# Antibody Fv design against bacterial DNA polymerase subunit beta

Target, DNA polymerase subunit beta from Bacteria (possibly a single domain): MWKRNGLGEKEMKRQEIIRKILENEKNIRDLGVETLFLFGSAVRGDLLPESDIDILVSFAVPADYRKYINLKFFLEEILDRPVDLVMESALKPRIRKKVESEMIRVA

Starting Fv, numbered sequentially along each chain: VH: EVQLQQSGAELVKPGASVKLSCTASGFDFTKLSMHWVKQRPEKGLEWIGRIAIIVDIIKYDPKFQDKATITADTSSNTAYLQLSSLTSEDTAVYYCAGSYYGPIEYWGQGTTLTVSS VL: DIQMTQSPASLSASVGETVTITCRASGNIKGYLAWYQQKQGKSPQLLVYNANNLADGVPSRFSGSGSGTQYSLKINSLQPEDFGSYYCQHYSYRYDTFGGGTKLEIK

This is the structural model for those sequences.
Amino acid sequence: MWKRNGLGEKEMKRQEIIRKILENEKNIRDLGVETLFLFGSAVRGDLLPESDIDILVSFAVPADYRKYINLKFFLEEILDRPVDLVMESALKPRIRKKVESEMIRVA
Amino acid sequence: EVQLQQSGAELVKPGASVKLSCTASGFDFTKLSMHWVKQRPEKGLEWIGRIAIIVDIIKYDPKFQDKATITADTSSNTAYLQLSSLTSEDTAVYYCAGSYYGPIEYWGQGTTLTVSS
Amino acid sequence: DIQMTQSPASLSASVGETVTITCRASGNIKGYLAWYQQKQGKSPQLLVYNANNLADGVPSRFSGSGSGTQYSLKINSLQPEDFGSYYCQHYSYRYDTFGGGTKLEIK
Repeated sequence: MWKRNGLGEKEMKRQEIIRKILENEKNIRDLGVETLFLFGSAVRGDLLPESDIDILVSFAVPADYRKYINLKFFLEEILDRPVDLVMESALKPRIRKKVESEMIRVA
Repeated sequence: EVQLQQSGAELVKPGASVKLSCTASGFDFTKLSMHWVKQRPEKGLEWIGRIAIIVDIIKYDPKFQDKATITADTSSNTAYLQLSSLTSEDTAVYYCAGSYYGPIEYWGQGTTLTVSS
Repeated sequence: DIQMTQSPASLSASVGETVTITCRASGNIKGYLAWYQQKQGKSPQLLVYNANNLADGVPSRFSGSGSGTQYSLKINSLQPEDFGSYYCQHYSYRYDTFGGGTKLEIK
């Protein structure tokens, strides 16, 4: 393992992202979330520094704009990175198969 | 409705510290991010920082991180702003303000701090 | 980090006129911008959030617009109660940043 002191503020790793989300599972559920999935570069292991973390969400009841915004900024707060939050209902059919083939359930 | 009630005006000497308070009512305090905002006379608003209360994550504008300390006490529904090593540049009105992780939606009435030799 | 440039710094106008205040961000802020009104001796109040959504109770003569780095607040048919100071604010996962403000005075 090549981690070094002073380099611990580096790239967010997939396992760290998952741990932070799991640590906040109750708070996330309280925001109305039914499921969360991680997808994109964070899953594939090629996440660049400061790049968006791609997250797919479904809400227990149909979400309004406020519920989406509250979750987006909460996730950004705990992950200290921008989050590209995609609602399952907004996922385009063309890319749905690609997302579903790689996504990992995190909540 | 969320209401934010701030502590009263302060008159302090240079070099001292002060701790301003902001008590929330009308909603679950833990669901807020509490912000502090500085406004000097005839000047604009300056964001100092915020505390995301339920997760205890605190962020500061870099120019305030050595001046300001933000804390919260969930048992009293109160957020605090401590300012250290006061100078005349710290003379201002200080607002607490509340958000649900997005835009600020609620503002306290402001606390006037005067630093005078 | 994002800098907000608000213009004009001051503006004189008559009741009934239409005015526009602008904010320019140093980078793409993706519409995460709010507008506040502050009357003399009072606390600020939210007018617009997420660039173009009116807060509850705000008259329809106020409107927000913009995207990317350029945003505007328009006030149609100014009323006596509209005079005061206006601030834009960018909110993000890192820092929030206010614009320098616009003082709107009666001519």

All structures and binding effects here are computed rather than measured, and could be mistaken.

## Round 1: heavy I54V / light Y32W

Predicted affinity (heavy I54V / light Y32W): an improvement over the starting design. In CDR-H2, the shorter heavy V54 still rests against target N27. In CDR-L1, light W32 covers target K72 and F73 as the tyrosine did, with a broader ring. Light Y49 also picks up target I69. The contacts do not show which mutation matters, and both enter the running best.

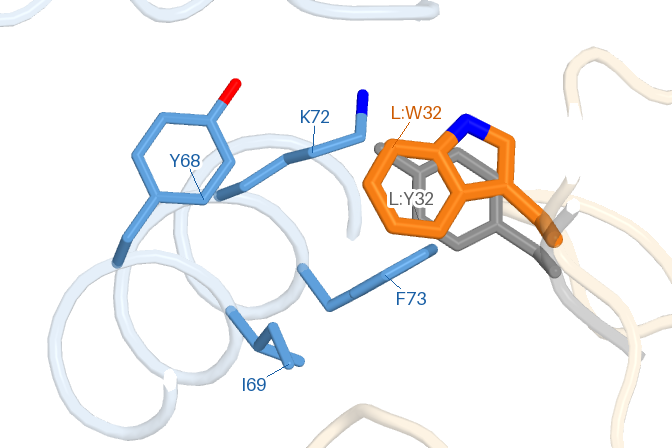
Light Y32W beside target Y68, I69, K72 and F73, with the old side chain gray, the new one orange and target residues blue. In every panel, a dashed line is a polar contact in that particular model; the text counts only contacts that most of the models share.

## Round 2: light Y49L/Y93K

Swapped into the running best, light Y49L/Y93K impairs predicted binding. At framework position 49, leucine loses the tyrosine's contact with target I69. In CDR-L3, light K93 stays against target E76, D80, R81 and P82, but trades a hydrogen bond to target E50 for a salt bridge with D80. An exposed ion pair may be too little to repay these losses. Neither mutation is kept.

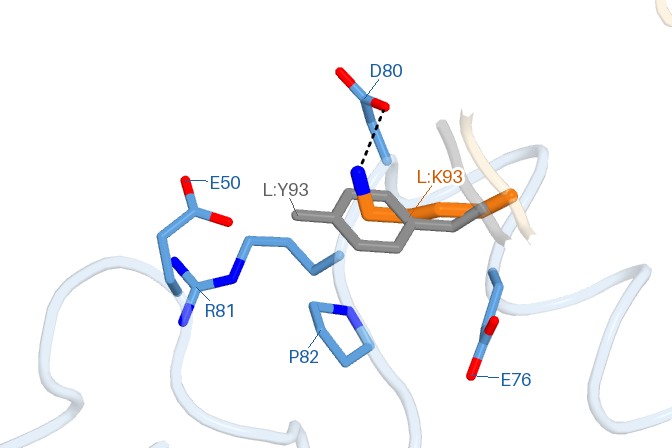
Light Y93K with target E50, E76, D80, R81 and P82.

## Round 3: light Y91R

With light Y91R, predicted binding improves greatly relative to the running best. This CDR-L3 position lies against target F73 before and after, so the contacts alone do not explain the gain. Arginine can stack its cationic end on an aromatic ring, and its charge may suit nearby target E76 and E77, though both ideas are inferences. Light R91 joins the running best.

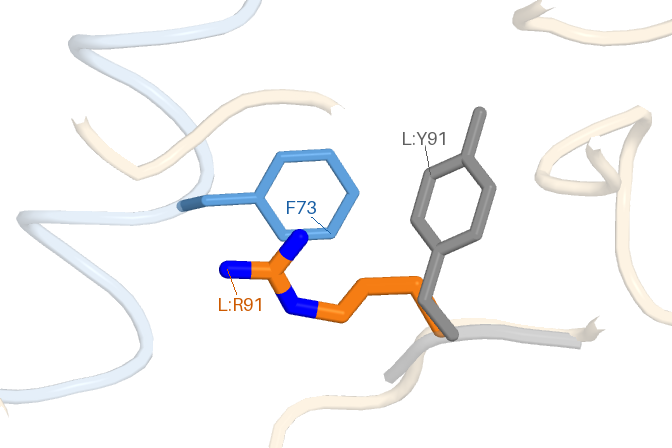
Light Y91R beside target F73.

## Round 4: heavy G102R

After heavy G102R, the binder is expected to show a large loss in affinity. The CDR-H3 glycine only grazes target I69, N70 and F73, whereas arginine brings a positive charge close to target R66. The salt bridge from heavy E105 to R66 disappears, and light Y49 and N50 lose target I69. Repulsion and crowding are both plausible causes. The glycine stays.

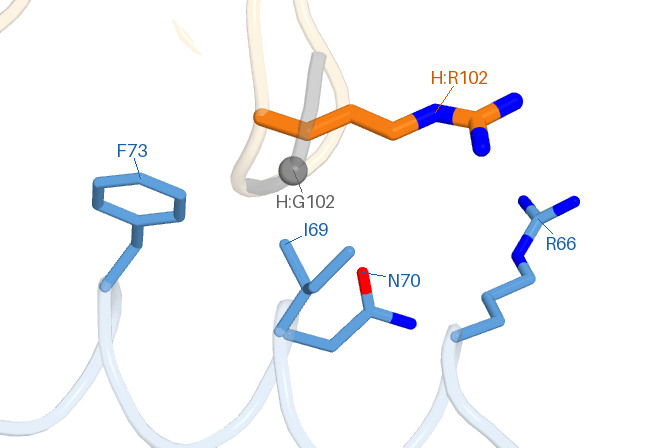
Heavy G102R among target R66, I69, N70 and F73.

## Round 5: heavy I57V/Y100S/G102L

The heavy I57V/Y100S/G102L variant is predicted to lose much of its affinity. Heavy I57, in CDR-H2, leans on target E77 and I78, but valine hardly reaches E77. Heavy S100 gives up the tyrosine's contact with target L31, and heavy L102 meets target F73. Heavy V54 also loses target N27, and light N53 loses target Y65. No single mutation can be blamed, but an uncharged side chain at 102 brings no evident relief. All three are dropped.

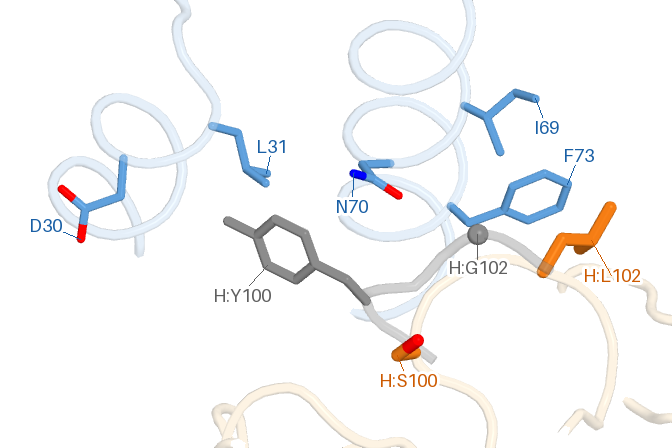
Heavy G102L and Y100S near target D30, L31, I69, N70 and F73.

## Round 6: heavy I57V/G102K / light Y49E

Heavy I57V/G102K with light Y49E probably impairs binding severely, according to the prediction. Light Y49 lies along target Y65, R66 and I69 and hydrogen-bonds to R66. Glutamate, despite its complementary charge, only skims Y65 and R66. Heavy V57 again falls short of target I78, while heavy K102 presses on target F73. Heavy Y101 loses target F74 and gains R66, and light N50 loses its hold on target Y65 and I69.

Every replacement of heavy G102 has come with a large decline, suggesting little room there, although only arginine is tested alone. The running best stands.

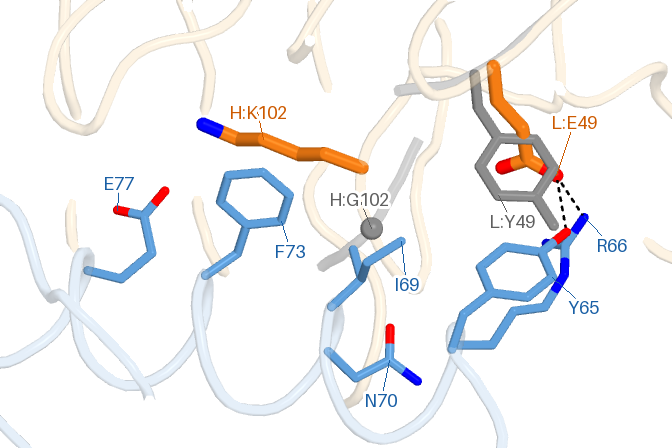
Light Y49E and heavy G102K with target Y65, R66, I69, N70, F73 and E77.

## Round 7: light N53I

Predicted affinity (light N53I): essentially no departure from the running best. Asparagine and isoleucine at this CDR-L2 position both sit against target Y65. The ring seems to accept either a polar or a hydrophobic neighbor, and the mutation is not adopted in this round.

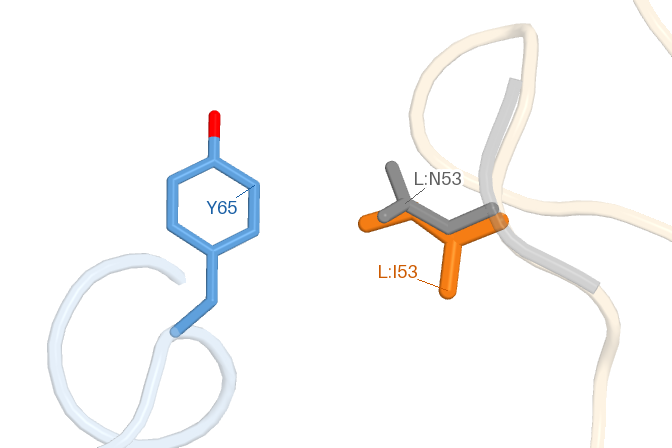
Light N53I beside target Y65.

## Round 8: heavy R50K

Introduced into the running best, heavy R50K sharply weakens modelled binding. Lysine preserves the CDR-H2 salt bridge with target E77. Heavy I57 loses target I78 as heavy V55 gains it, and new salt bridges link heavy K31 to target D30 and light R94 to target E50. These contacts do not explain so large a decline. Arginine's flat guanidinium may hold E77 in a geometry that lysine cannot match. Heavy R50 is retained.

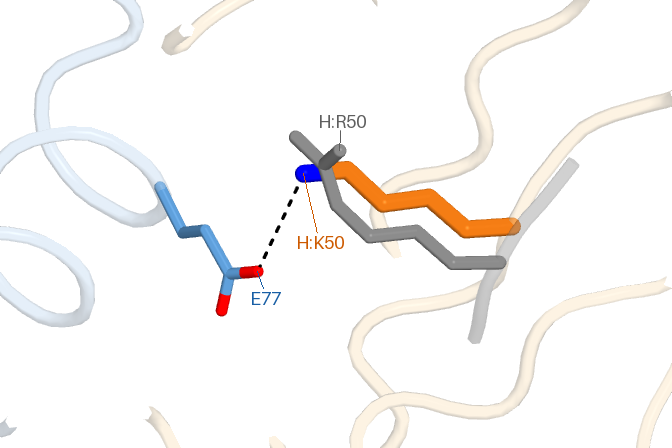
Heavy R50K beside target E77.

## Round 9: heavy Y100H / light W32Y/N53I

For heavy Y100H with light W32Y/N53I, predicted binding improves on the running best. Heavy H100 leaves target L31 and only brushes target N70. Its neighbor, heavy Y101, takes over L31, and heavy K31 forms a salt bridge with target D30. The restored light Y32 keeps target I69, K72 and F73, and light I53 keeps target Y65, though light Y49 loses I69.

Light N53I was neutral alone. A smaller ring at heavy 100 may let CDR-H3 settle differently, but that mutation is not isolated. All three are carried forward.

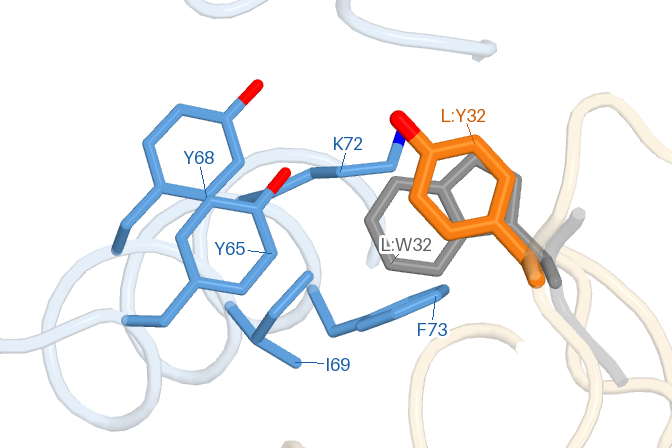
Light W32Y with target Y65, Y68, I69, K72 and F73.

## Round 10: light N50F/S92H

After light N50F/S92H, the binder is expected to show rough parity in affinity with the running best. In CDR-L2, light F50 keeps target I69 and adds target Y65. Light Y49 regains I69 as light Y32 loses it. In CDR-L3, light H92 lacks even the serine's faint contact with target F73 and E76. Hydrophobic contact appears to be largely redistributed, and the pair is set aside.

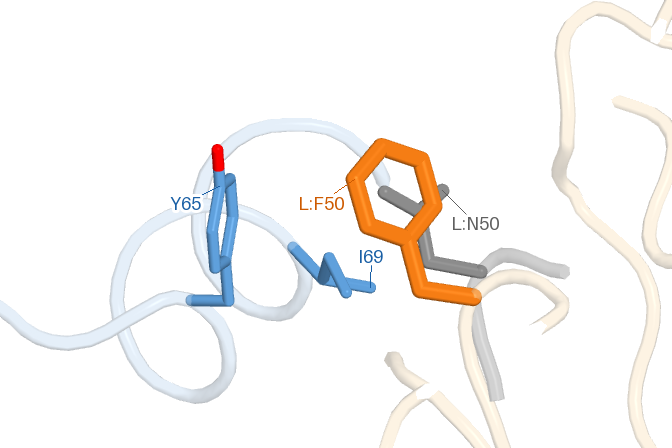
Light N50F beside target Y65 and I69.

## Round 11: heavy Y101R / light I53L/R91I

The heavy Y101R / light I53L/R91I variant is predicted to lose affinity heavily. It yields no reliable bound arrangement, so its contacts cannot be read. The mutations remove the CDR-H3 tyrosine that spans target L31, N70, F73 and F74, along with the arginine favored in round 3, and reshape the side chain on target Y65. Losing two partners of F73 is a plausible but untested cause. None is kept.

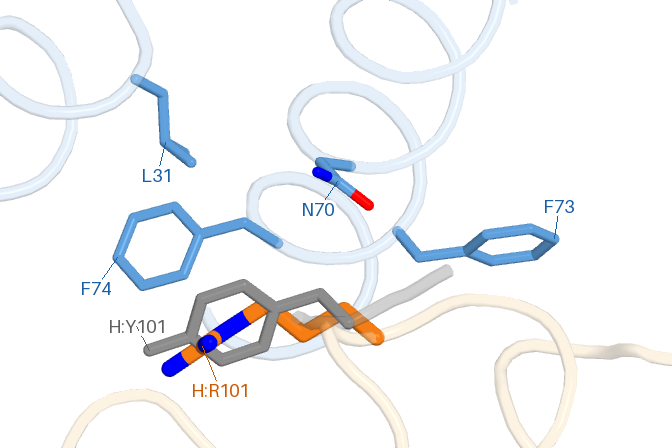
Heavy Y101R with target L31, N70, F73 and F74.

## Round 12: light K30H/S92E/Y93V

Light K30H/S92E/Y93V probably makes little difference to predicted binding. Light H30, in CDR-L1, loses the lysine's salt bridge with target D52, and light E92 finds no lasting partner. Light V93 still meets target E76, D80, R81 and P82, but cannot hydrogen-bond to target E50. New salt bridges from light R91 to target E77 and from light R94 to target D80 may compensate, helped by a hydrogen bond from R94 to the D80 backbone. The running best is unchanged.

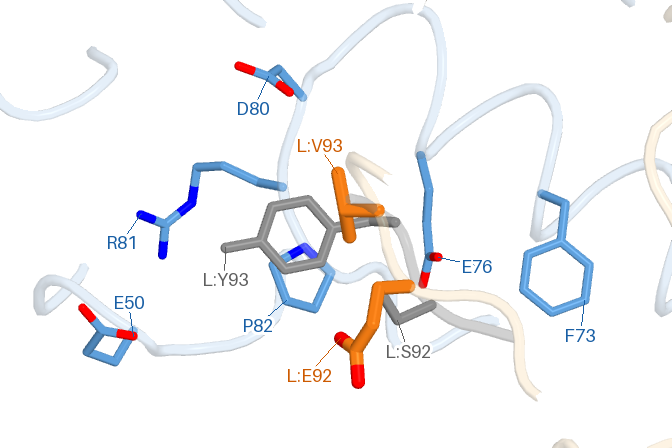
Light Y93V and S92E with target E50, F73, E76, D80, R81 and P82.

## Round 13: heavy A52Y / light Y93V

Predicted affinity (heavy A52Y / light Y93V): a decline from the running best. In CDR-H2, heavy Y52 keeps the alanine's contact with target E77 and extends to target F74, while heavy Y101 loses target F73. Light V93 again gives up the hydrogen bond to target E50. The new ring may crowd heavy Y101, but the valine, without the salt bridges seen in round 12, could also contribute. Both are discarded.

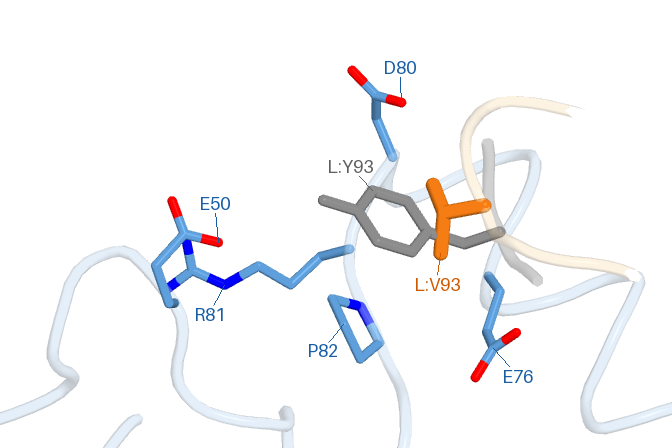
Light Y93V with target E50, E76, D80, R81 and P82.

## Round 14: light Y32W

Swapped into the running best, light Y32W does not appreciably alter predicted binding. Both rings cover target I69, K72 and F73, and light Y49 regains I69. Tested alone, the larger ring offers no clear advantage, which cautions against crediting this position in round 1 or 9. The tyrosine stays.

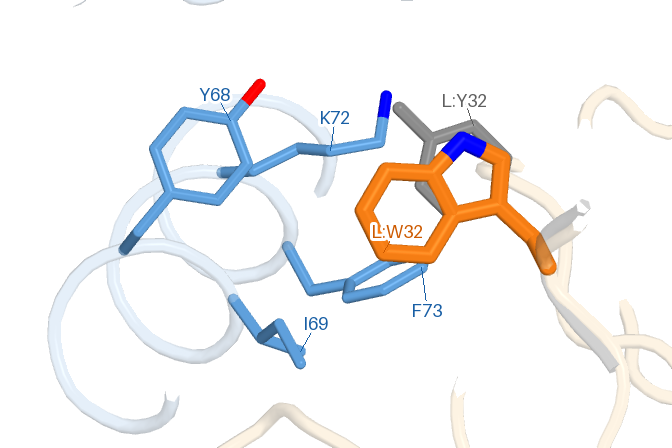
Light Y32W beside target Y68, I69, K72 and F73.

## Round 15: heavy R50S/V55I

With heavy R50S/V55I, predicted binding deteriorates relative to the running best. Heavy S50 is too short and uncharged to keep the salt bridge with target E77. Heavy I55 maintains the valine's contact with target F74 and adds I78, while heavy K31 sits less closely against target D30. Losing the arginine may be the cost, in line with round 8, although lysine alone fared worse than this pair. Neither mutation is kept.

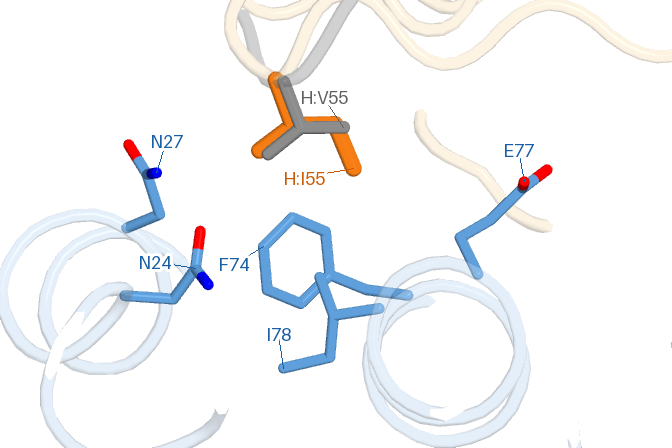
Heavy V55I with target N24, N27, F74, E77 and I78.

## Overall best design

The round 9 design is the overall best, with a confidently modelled interface and far better predicted binding than the start. It carries heavy I54V/Y100H and light N53I/Y91R, with light 32 back at tyrosine.

Final sequence: VH: EVQLQQSGAELVKPGASVKLSCTASGFDFTKLSMHWVKQRPEKGLEWIGRIAIVVDIIKYDPKFQDKATITADTSSNTAYLQLSSLTSEDTAVYYCAGSHYGPIEYWGQGTTLTVSS VL: DIQMTQSPASLSASVGETVTITCRASGNIKGYLAWYQQKQGKSPQLLVYNANILADGVPSRFSGSGSGTQYSLKINSLQPEDFGSYYCQHRSYRYDTFGGGTKLEIK

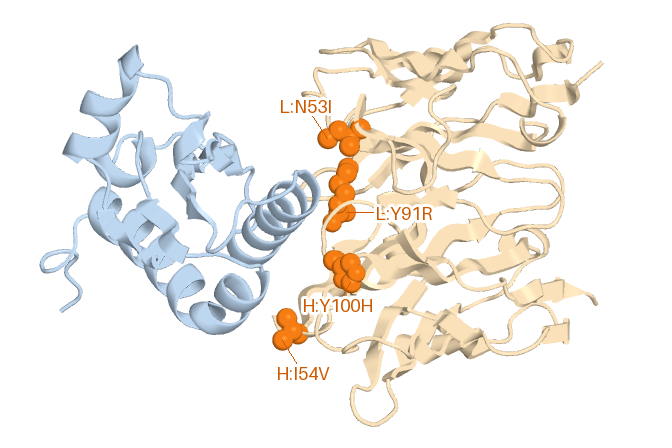
The final complex, with the target pale blue, the binder pale orange and side chains that differ from the start as orange spheres.

## What this target wants from a binder

The predictions favor covering the helical face around target I69, F73 and F74. Light R91 on F73 is the clearest single gain. Heavy Y101 spans target L31, N70, F73 and F74, and light 32 accepts tyrosine or tryptophan. Light Y49 and heavy I57 appear worth keeping, though they are only ever changed alongside other positions. Light 53 tolerates asparagine or isoleucine against target Y65.

Around that face, the modelled design matches the target's charges. Heavy R50 pairs with target E77, where arginine is strongly preferred to lysine. Heavy K59 reaches target E77 and D80, heavy K31 meets target D30, and heavy E105 meets target R66. The loop contacts of light K30 with target D52 and light Y93 with target E50 look more negotiable.

The predictions also favor glycine at heavy 102, whose backbone hydrogen-bonds to target N70. They argue against bulk there, especially a positive charge near target R66, and possibly against a large ring at heavy 52. An added contact does not by itself signal better predicted binding.